# An antibody Fv against a response regulator receiver domain

Our target is a response regulator receiver domain-containing protein from Hydrobacter penzbergensis. The site is mostly helical and rich in charge, with a few exposed hydrophobic side chains. Every structure and every verdict on binding here is computed, and none has been tested by experiment.

The target sequence: MTVNILIADDDEVMLQIIRSVLSRGKGFQLFIARNGKEAIQIKEKNKIDLVITDLMMPYANGFEVISAFRRDPETAGVPVVIVSSIGNEEAVIEGFKLGADDFIQKPIQVGEFMSRINRLLAKSSTNLP

The starting Fv: VH: QVQLKESGPGLVAPSQSLSITCTVSGFFLKFYIVNWVRQPPGKGLEWLGMIDFPGEATYNSALKSRLSISKDNSKSQVFLKMNSLHTDDTARYYCARRPSTYLEYWGQGTTLTVSS VL: DIQMTQSPASLSASVGETVTITCRASGNTDYDIAWYQQKQGKSPQLLVYYISKLADGVPSRFSGSGSGTQYSLKINSLQPEDFGSYYCQHDDDYPPTFGGGTKLEIK

The predicted pose of the binder on its target:
């Protein structure tokens, strides 16, 4: 089964890094959004199994992406990981308040990143109805 | 709980300036866009402007020569200033927060009367 | 800027009837249409976002639809608490604009 992962970040270098890291895994299909509005549009047109989102993006920020997933009953259970340069206490509190499942401060460490992604995917599959 | 509350002078003479403060709570202002909307008595909603995450403001083009929007993230306050008031500026003024393309959270509004 | 032309400006209907309010946009607005209800003396409240998604706590008798330049809000089985004013809004590119409003009177 293909696991559909949405990646939202306006930084092309960061997108290429995340794509490269995730391409090491088999069975992933990656959906790329360069801003929060694109991410929400992709959510509306595709089944997404996990979201990786930056926080500060044009048009709609990462908090807005989290909120869109959590407010829709069809996507409320989708794991959401924040990957952001902004890692201060306020950003972390707001992200978890809105329902993020994990918060990873940039720069990412590949082993840690993959372990966290795989953990969330494993939890999601055991919670499927 | 997300809350917004407008505070303004109530009554102002024509040609004077307006200053309204929107005080927010339940969220960190620096992560959200706040919009200003007004409603003249018995009339519809008119968008005035907004202030984004980094503090840049965008204005209704018909009013932008008279408007200024700013904020103080540390005080959780957004400010609307309007110069050269006319009686046509009599309205209820709202601040509202968006997480995206819609205004989910509104203040209760504050009435401005412009009258000599 | 995209302008929203809302119709009708006012509407009278009886409890239990179905009513439809329309908005026409001056350009395409994909996904960026919201509808608000405003009861007399109160702040506007979000009813519908992204054309057809109901906001939390909004009864299922409300529905939004449309595409391109034509959008509608439908209220089935009208209830006494539904009277008030209704506004559409687009926010495809800044600045957002509101429709002129529809006053819904029950009777």
């Amino acid at each position: 089964m293909t696991v559909n992962i949405l990646i939202a970040d306006d930084d092309e270098v960061m997108l290429q890094i995340i794509r490269s890291v995730l391409s090491r895994g088999k069975g992933f299909q990656l959906f790329i959004a360069r801003n929060g509005k694109e991410a929400i549009q992709i959510k509306e047109k595709n089944k997404i199994d996990l979201v990786i989102t930056d926080l500060m993006m044009p048009y709609a920020n990462g908090f807005e992406v989290i909120s869109a997933f959590r407010r829709d009953p069809e996507t409320a259970g989708v794991p959401v990981v924040i990957v952001s340069s902004i890692g201060n206490e306020e950003a972390v509190i707001e992200g978890f308040k809105l329902g993020a499942d994990d918060f990873i401060q940039k720069p990412i460490q590949v082993g840690e990143f993959m372990s966290r992604i795989n953990r969330l995917l494993a939890k999601s599959s055991t919670n499927l109805p | 709980q997300v809350q917004l509350k407008e505070s303004g002078p109530g009554l102002v003479a024509p040609s004077q300036s307006l200053s309204i403060t929107c005080t927010v709570s339940g969220f960190f202002l620096k992560f959200y866009i706040v919009n200003w909307v007004r409603q003249p008595p018995g009339k519809g909603l008119e968008w005035l402007g907004m202030i984004d995450f980094p503090g840049e403001a965008t204005y209704n083009s018909a009013l932008k020569s008279r408007l200024s929007i700013s904020k103080d993230n540390s005080k959780s306050q957004v400010f609307l200033k309007m110069n050269s008031l006319h009686t046509d500026d009599t309205a209820r003024y709202y601040c509202a927060r968006r997480p995206s393309t819609y205004l989910e959270y509104w203040g209760q509004g504050t009435t401005l009367t412009v009258s000599s | 800027d995209i302008q929203m032309t809302q119709s009708p400006a006012s509407l009278s209907a009886s409890v239990g009837e179905t009513v439809t309010i329309t908005c026409r946009a001056s350009g395409n607005t994909d996904y960026d249409i919201a509808w608000y209800q405003q009861k007399q003396g109160k702040s506007p409240q979000l009813l519908v976002y992204y054309i057809s998604k109901l906001a939390d706590g909004v009864p299922s008798r409300f529905s939004g639809s449309g595409s391109g330049t034509q959008y509608s809000l439908k209220i089935n089985s009208l209830q006494p608490e539904d009277f008030g004013s209704y506004y559409c809004q687009h926010d495809d590119d800044y600045p957002p604009t509101f429709g002129g409003g529809t006053k819904l009177e029950i009777k």

Numbering runs sequentially along each chain. Antibody residues are labelled heavy or light, and all others belong to the target.

## The heavy-chain loops and the Ile40 helix

We begin with threonine in place of heavy Phe31, valine in place of heavy Thr101 and leucine in place of heavy Glu104. The phenylalanine lies against Phe63, Glu90, Ala91 and Glu94, the old threonine has no stable partner, and the glutamate pairs with Arg71. This variant comes out behind in the prediction, with no reliable pose. Losing the ring or the salt bridge could explain that, but the swaps cannot be separated.

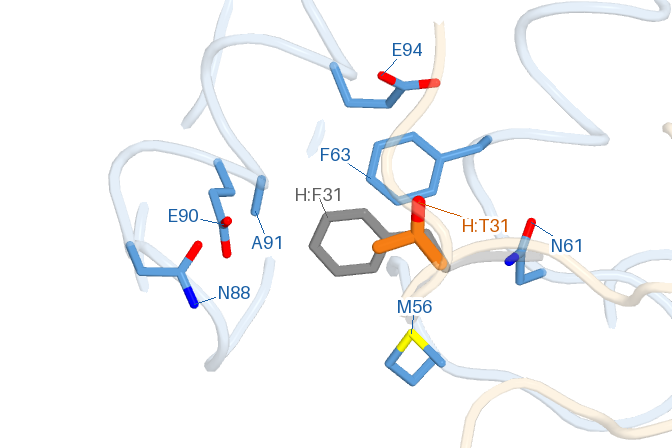
Threonine in place of heavy Phe31, laid onto the starting pose near Phe63, Glu90, Ala91 and Glu94, with old side chain gray, new one orange and target residues blue. These views use one predicted model apiece and draw its polar contacts as dashes; the text counts only contacts that most of the models share.

Next comes phenylalanine in place of light Tyr31, which has no steady hold on the target. We get a predicted gain, and a new running best. The ring now rests against Ile40, Gln41 and Glu44, probably because it settles more easily there without a hydroxyl to keep solvated.

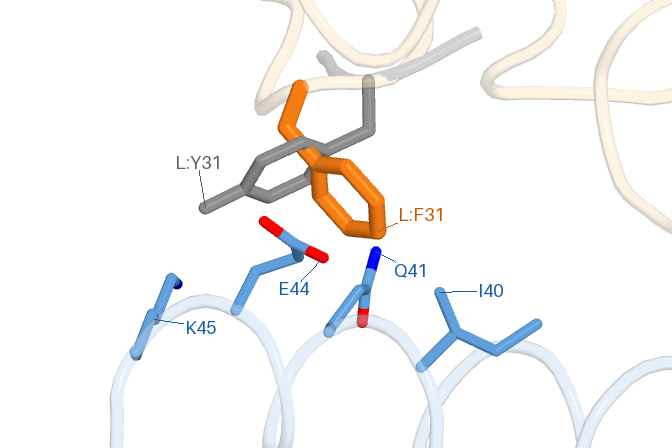
Phenylalanine in place of light Tyr31, with Ile40, Gln41, Glu44 and Lys45.

To that we add leucine in place of the idle heavy Thr101, and glutamate in place of light Asp92, which forms a salt bridge and a backbone hydrogen bond with Lys37. The pair is predicted to stabilize the complex and is kept. The leucine reaches Lys37, Ile40 and Ala60, while the glutamate only grazes Lys37. New hydrophobic contact may outweigh the lost bonds, though neither swap is tested alone.

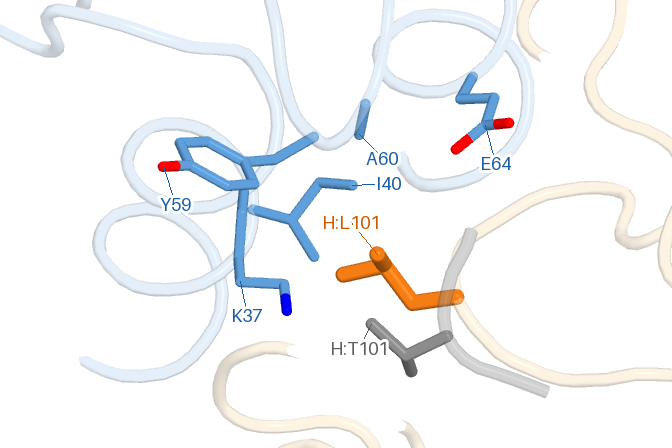
Leucine in place of heavy Thr101, with Lys37, Ile40, Tyr59, Ala60 and Glu64.

## Arg71 and the reach of CDR-H3

Now take aspartate in place of heavy Glu104, the salt-bridge partner of Arg71. The predicted loss is large, and the model finds no convincing pose. The charge is unchanged, so the likely problem is a side chain one carbon too short.

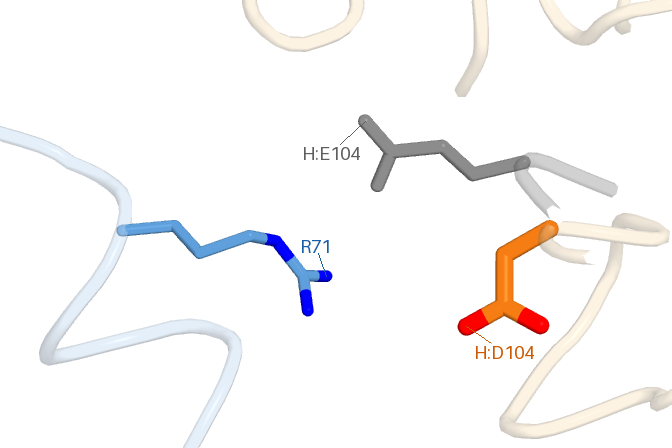
Aspartate in place of heavy Glu104, with Arg71.

The following variant has isoleucine in place of heavy Leu101, valine in place of light Phe31 and histidine in place of light Tyr94. The leucine and phenylalanine both cover Lys37 and Ile40, and the tyrosine meets Tyr59. It comes out far behind in the prediction. Isoleucine only brushes Lys37 and Ala60, and the other two lose steady contact. Shape and size seem to matter here, although the blame cannot be divided.

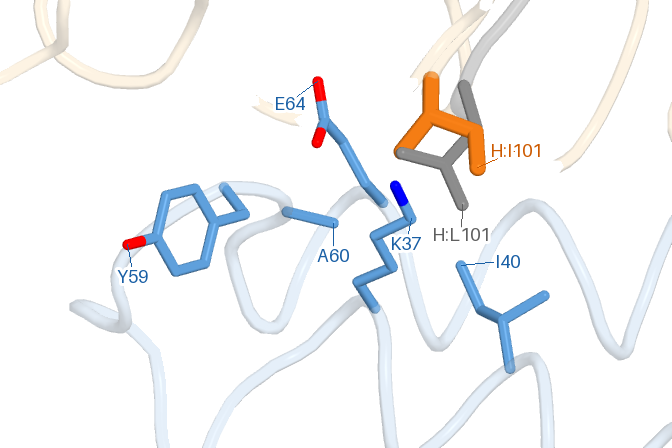
Isoleucine in place of heavy Leu101, with Lys37, Ile40, Tyr59, Ala60 and Glu64.

What about lysine in place of heavy Tyr102, which leans on Arg71 and hydrogen-bonds to it? This swap is predicted to destabilize the complex. The lysine finds no partner, and heavy Ser100 lets go of Glu64. A positive charge is plausibly unwelcome beside the arginine.

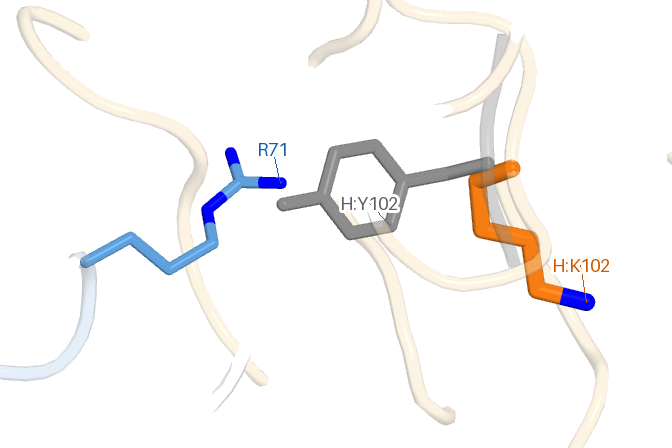
Lysine in place of heavy Tyr102, with Arg71.

## The acidic surface around Glu90 and Glu64

Over in CDR-H1, we put aspartate in place of heavy Phe28, whose ring lies along Glu90 and Glu94. The variant falls far behind in the prediction and has no dependable pose. It probably pays twice, giving up nonpolar contact and bringing a negative charge toward the glutamates.

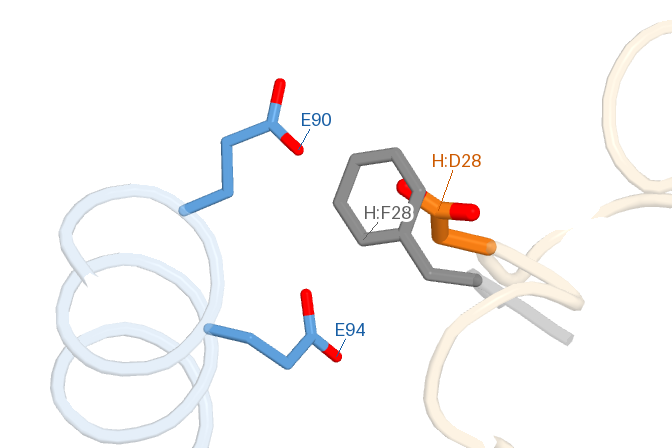
Aspartate in place of heavy Phe28, with Glu90 and Glu94.

Back in CDR-H3, consider tyrosine in place of heavy Arg98 and histidine in place of heavy Pro99. The arginine pairs with Glu64 and hydrogen-bonds to the backbone of Tyr59, while the proline skims Glu64, Ser67 and Arg71. The result is a predicted loss. Histidine does settle against Glu64 and Ser67, but tyrosine hardly engages, so the arginine's missing bonds are a reasonable suspect.

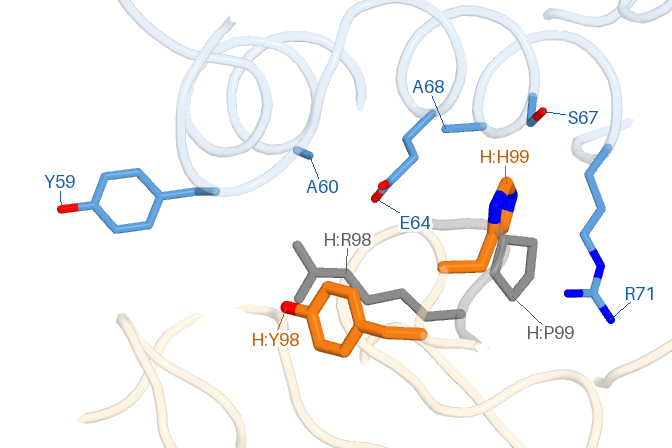
Tyrosine in place of heavy Arg98 and histidine in place of heavy Pro99, with Tyr59, Glu64, Ser67 and Arg71.

Then we try alanine in place of heavy Ser100, which touches Glu64 and Ala68 and hydrogen-bonds to the Glu64 backbone. The prediction is essentially level, so serine stays. Alanine keeps the same neighbours without the bond, suggesting that the hydroxyl adds little.

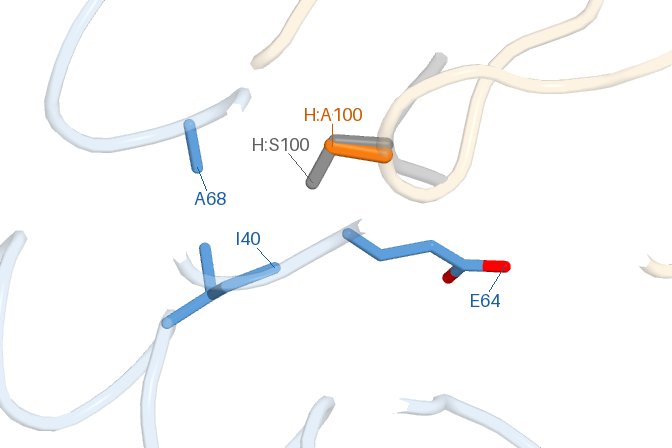
Alanine in place of heavy Ser100, with Ile40, Glu64 and Ala68.

Arginine in place of heavy Lys30 alters the residue that forms a salt bridge with Glu90. Predicted binding hardly moves, and we keep the lysine. The arginine makes only glancing contact with Asn88 and Glu90, so that bridge appears dispensable.

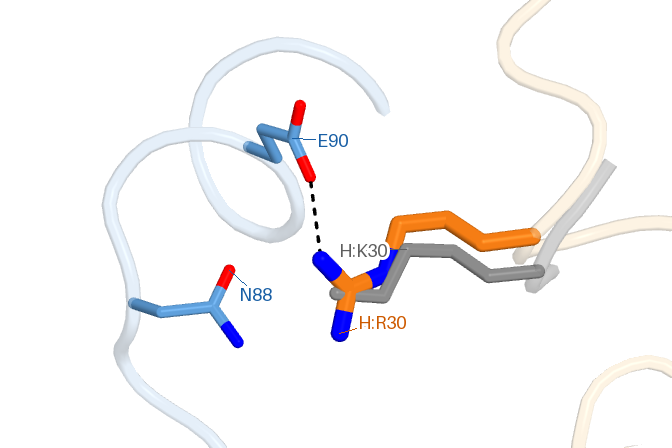
Arginine in place of heavy Lys30, with Asn88 and Glu90.

## The CDR2 loops and the Ala68 helix

Here is valine in place of heavy Phe53, which contacts Met56 and Asn61, together with arginine in place of light Tyr50, which sits against Ile40 and Glu44. The combination comes out behind in the prediction. Arginine keeps those contacts and adds a salt bridge to Glu44, while valine reaches only Met56. The new bridge apparently does not make up for losing one or both rings.

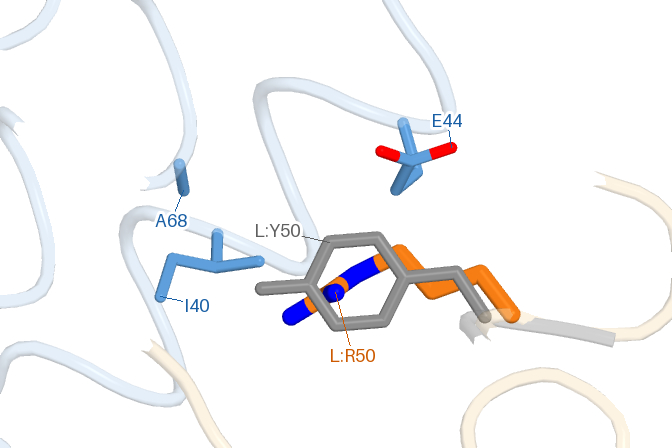
Arginine in place of light Tyr50, with Ile40, Glu44 and Ala68.

Next we have arginine in place of heavy Ser100, beside Glu64 and Ala68, and valine in place of heavy Tyr102, a partner of Arg71. These swaps are predicted to destabilize the complex. The new arginine lies against Ala68 and Arg71, while valine loses touch with the target. Repulsion between the arginines and lost contact could both contribute.

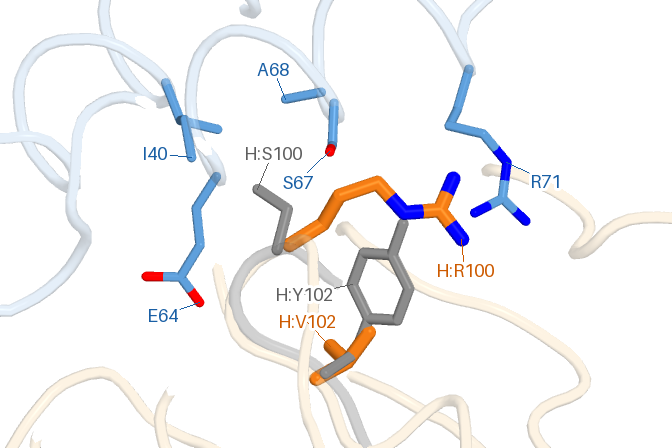
Arginine in place of heavy Ser100 and valine in place of heavy Tyr102, with Glu64, Ala68 and Arg71.

Another variant brings aspartate in place of heavy Pro99, leucine in place of heavy Tyr102 and valine in place of light Thr29. The proline is only loosely engaged, the tyrosine holds Arg71, and the threonine has no steady partner. It comes out ahead in the prediction and becomes the running best. Aspartate hydrogen-bonds to Ser67 and forms a salt bridge with Arg71. Leucine just grazes Arg71, and valine stays clear of the target. Charge complementarity is an attractive explanation, but the aspartate is never isolated.

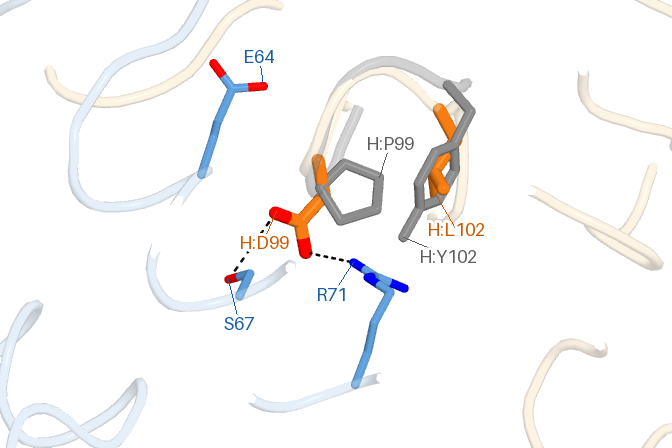
Aspartate in place of heavy Pro99 and leucine in place of heavy Tyr102, with Glu64, Ser67 and Arg71.

On that design we put asparagine in place of heavy Pro54, which has no lasting target contact, and phenylalanine in place of light Tyr49, a framework residue that lies against Arg71 and hydrogen-bonds to its backbone. This gives a predicted gain, and both swaps carry forward. Phenylalanine stays on Arg71 without the bond, and asparagine remains unengaged. Elsewhere, heavy Leu102 closes on Arg71, light Tyr50 meets Ala68, and the heavy Leu101 backbone bonds to Glu64. The interface may be seating more snugly, though the contacts do not reveal which swap is responsible.

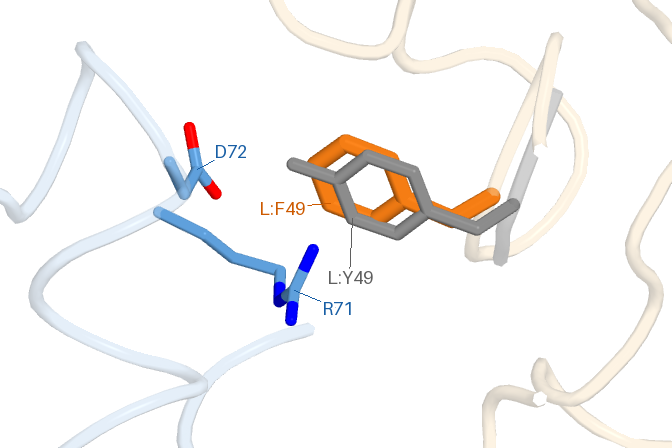
Phenylalanine in place of light Tyr49, with Arg71 and Asp72.

Now consider leucine in place of heavy Phe28, glutamine in place of heavy Glu104 and leucine in place of light Tyr94. The old residues contact Glu90 and Glu94, Arg71, and Tyr59, respectively. The prediction is about even, leaving the running best unchanged. Heavy Leu28 retains Glu90, glutamine hydrogen-bonds to Arg71, and light Leu94 loses Tyr59. Set beside the aspartate swaps, this suggests that heavy 28 accepts another sizeable nonpolar residue, and that heavy 104 needs polar reach more than charge.

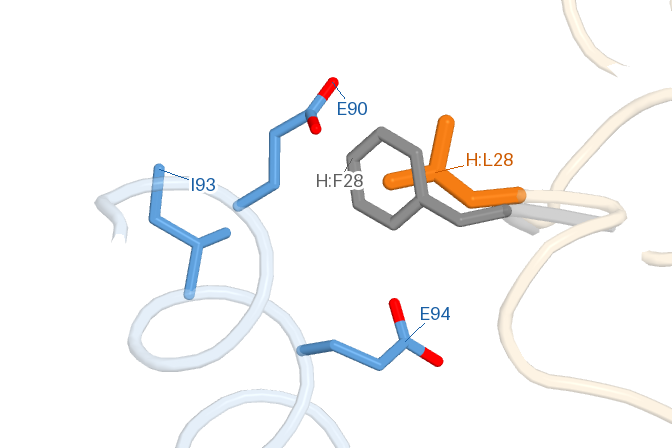
Leucine in place of heavy Phe28, with Glu90, Ile93 and Glu94.

## What this target wants

The best design overall comes out far ahead of the start in the prediction, with a confidently modelled interface. It carries heavy Asn54, Asp99, Leu101 and Leu102, and light Val29, Phe31, Phe49 and Glu92.

Its sequences: VH: QVQLKESGPGLVAPSQSLSITCTVSGFFLKFYIVNWVRQPPGKGLEWLGMIDFNGEATYNSALKSRLSISKDNSKSQVFLKMNSLHTDDTARYYCARRDSLLLEYWGQGTTLTVSS VL: DIQMTQSPASLSASVGETVTITCRASGNVDFDIAWYQQKQGKSPQLLVFYISKLADGVPSRFSGSGSGTQYSLKINSLQPEDFGSYYCQHDEDYPPTFGGGTKLEIK

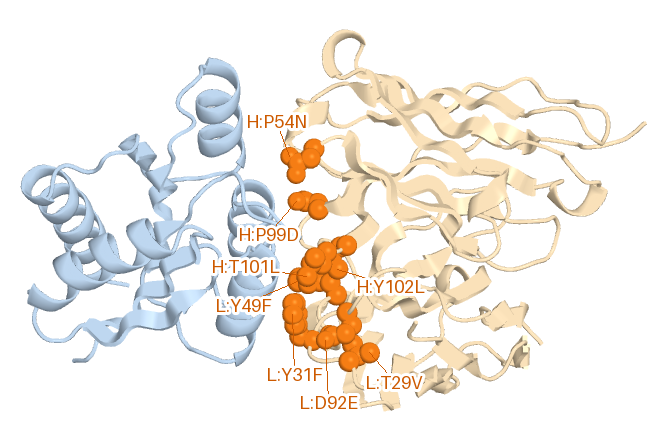
The whole final complex, with the target pale blue, the binder pale orange and side chains that differ from the start as orange spheres.

The predictions favor nonpolar cover around Ile40, from phenylalanine at light 31 and leucine at heavy 101, with tyrosine retained at light 50. Around Arg71, they favor aspartate at heavy 99, glutamate or glutamine at heavy 104, and nonpolar contact from heavy 102 and light 49. The best design also keeps heavy Arg98 facing Glu64, a small residue at heavy 100, and rings at heavy 28, 31 and 53. Several of these preferences rest on grouped swaps and remain tentative.

The predictions argue against positive charge beside Arg71, negative charge at heavy 28, a shortened side chain at heavy 104, and probably small branched residues in place of contacting rings. An individual salt bridge or hydrogen bond can be expendable here, so judge each swap by its fit as well as its charge.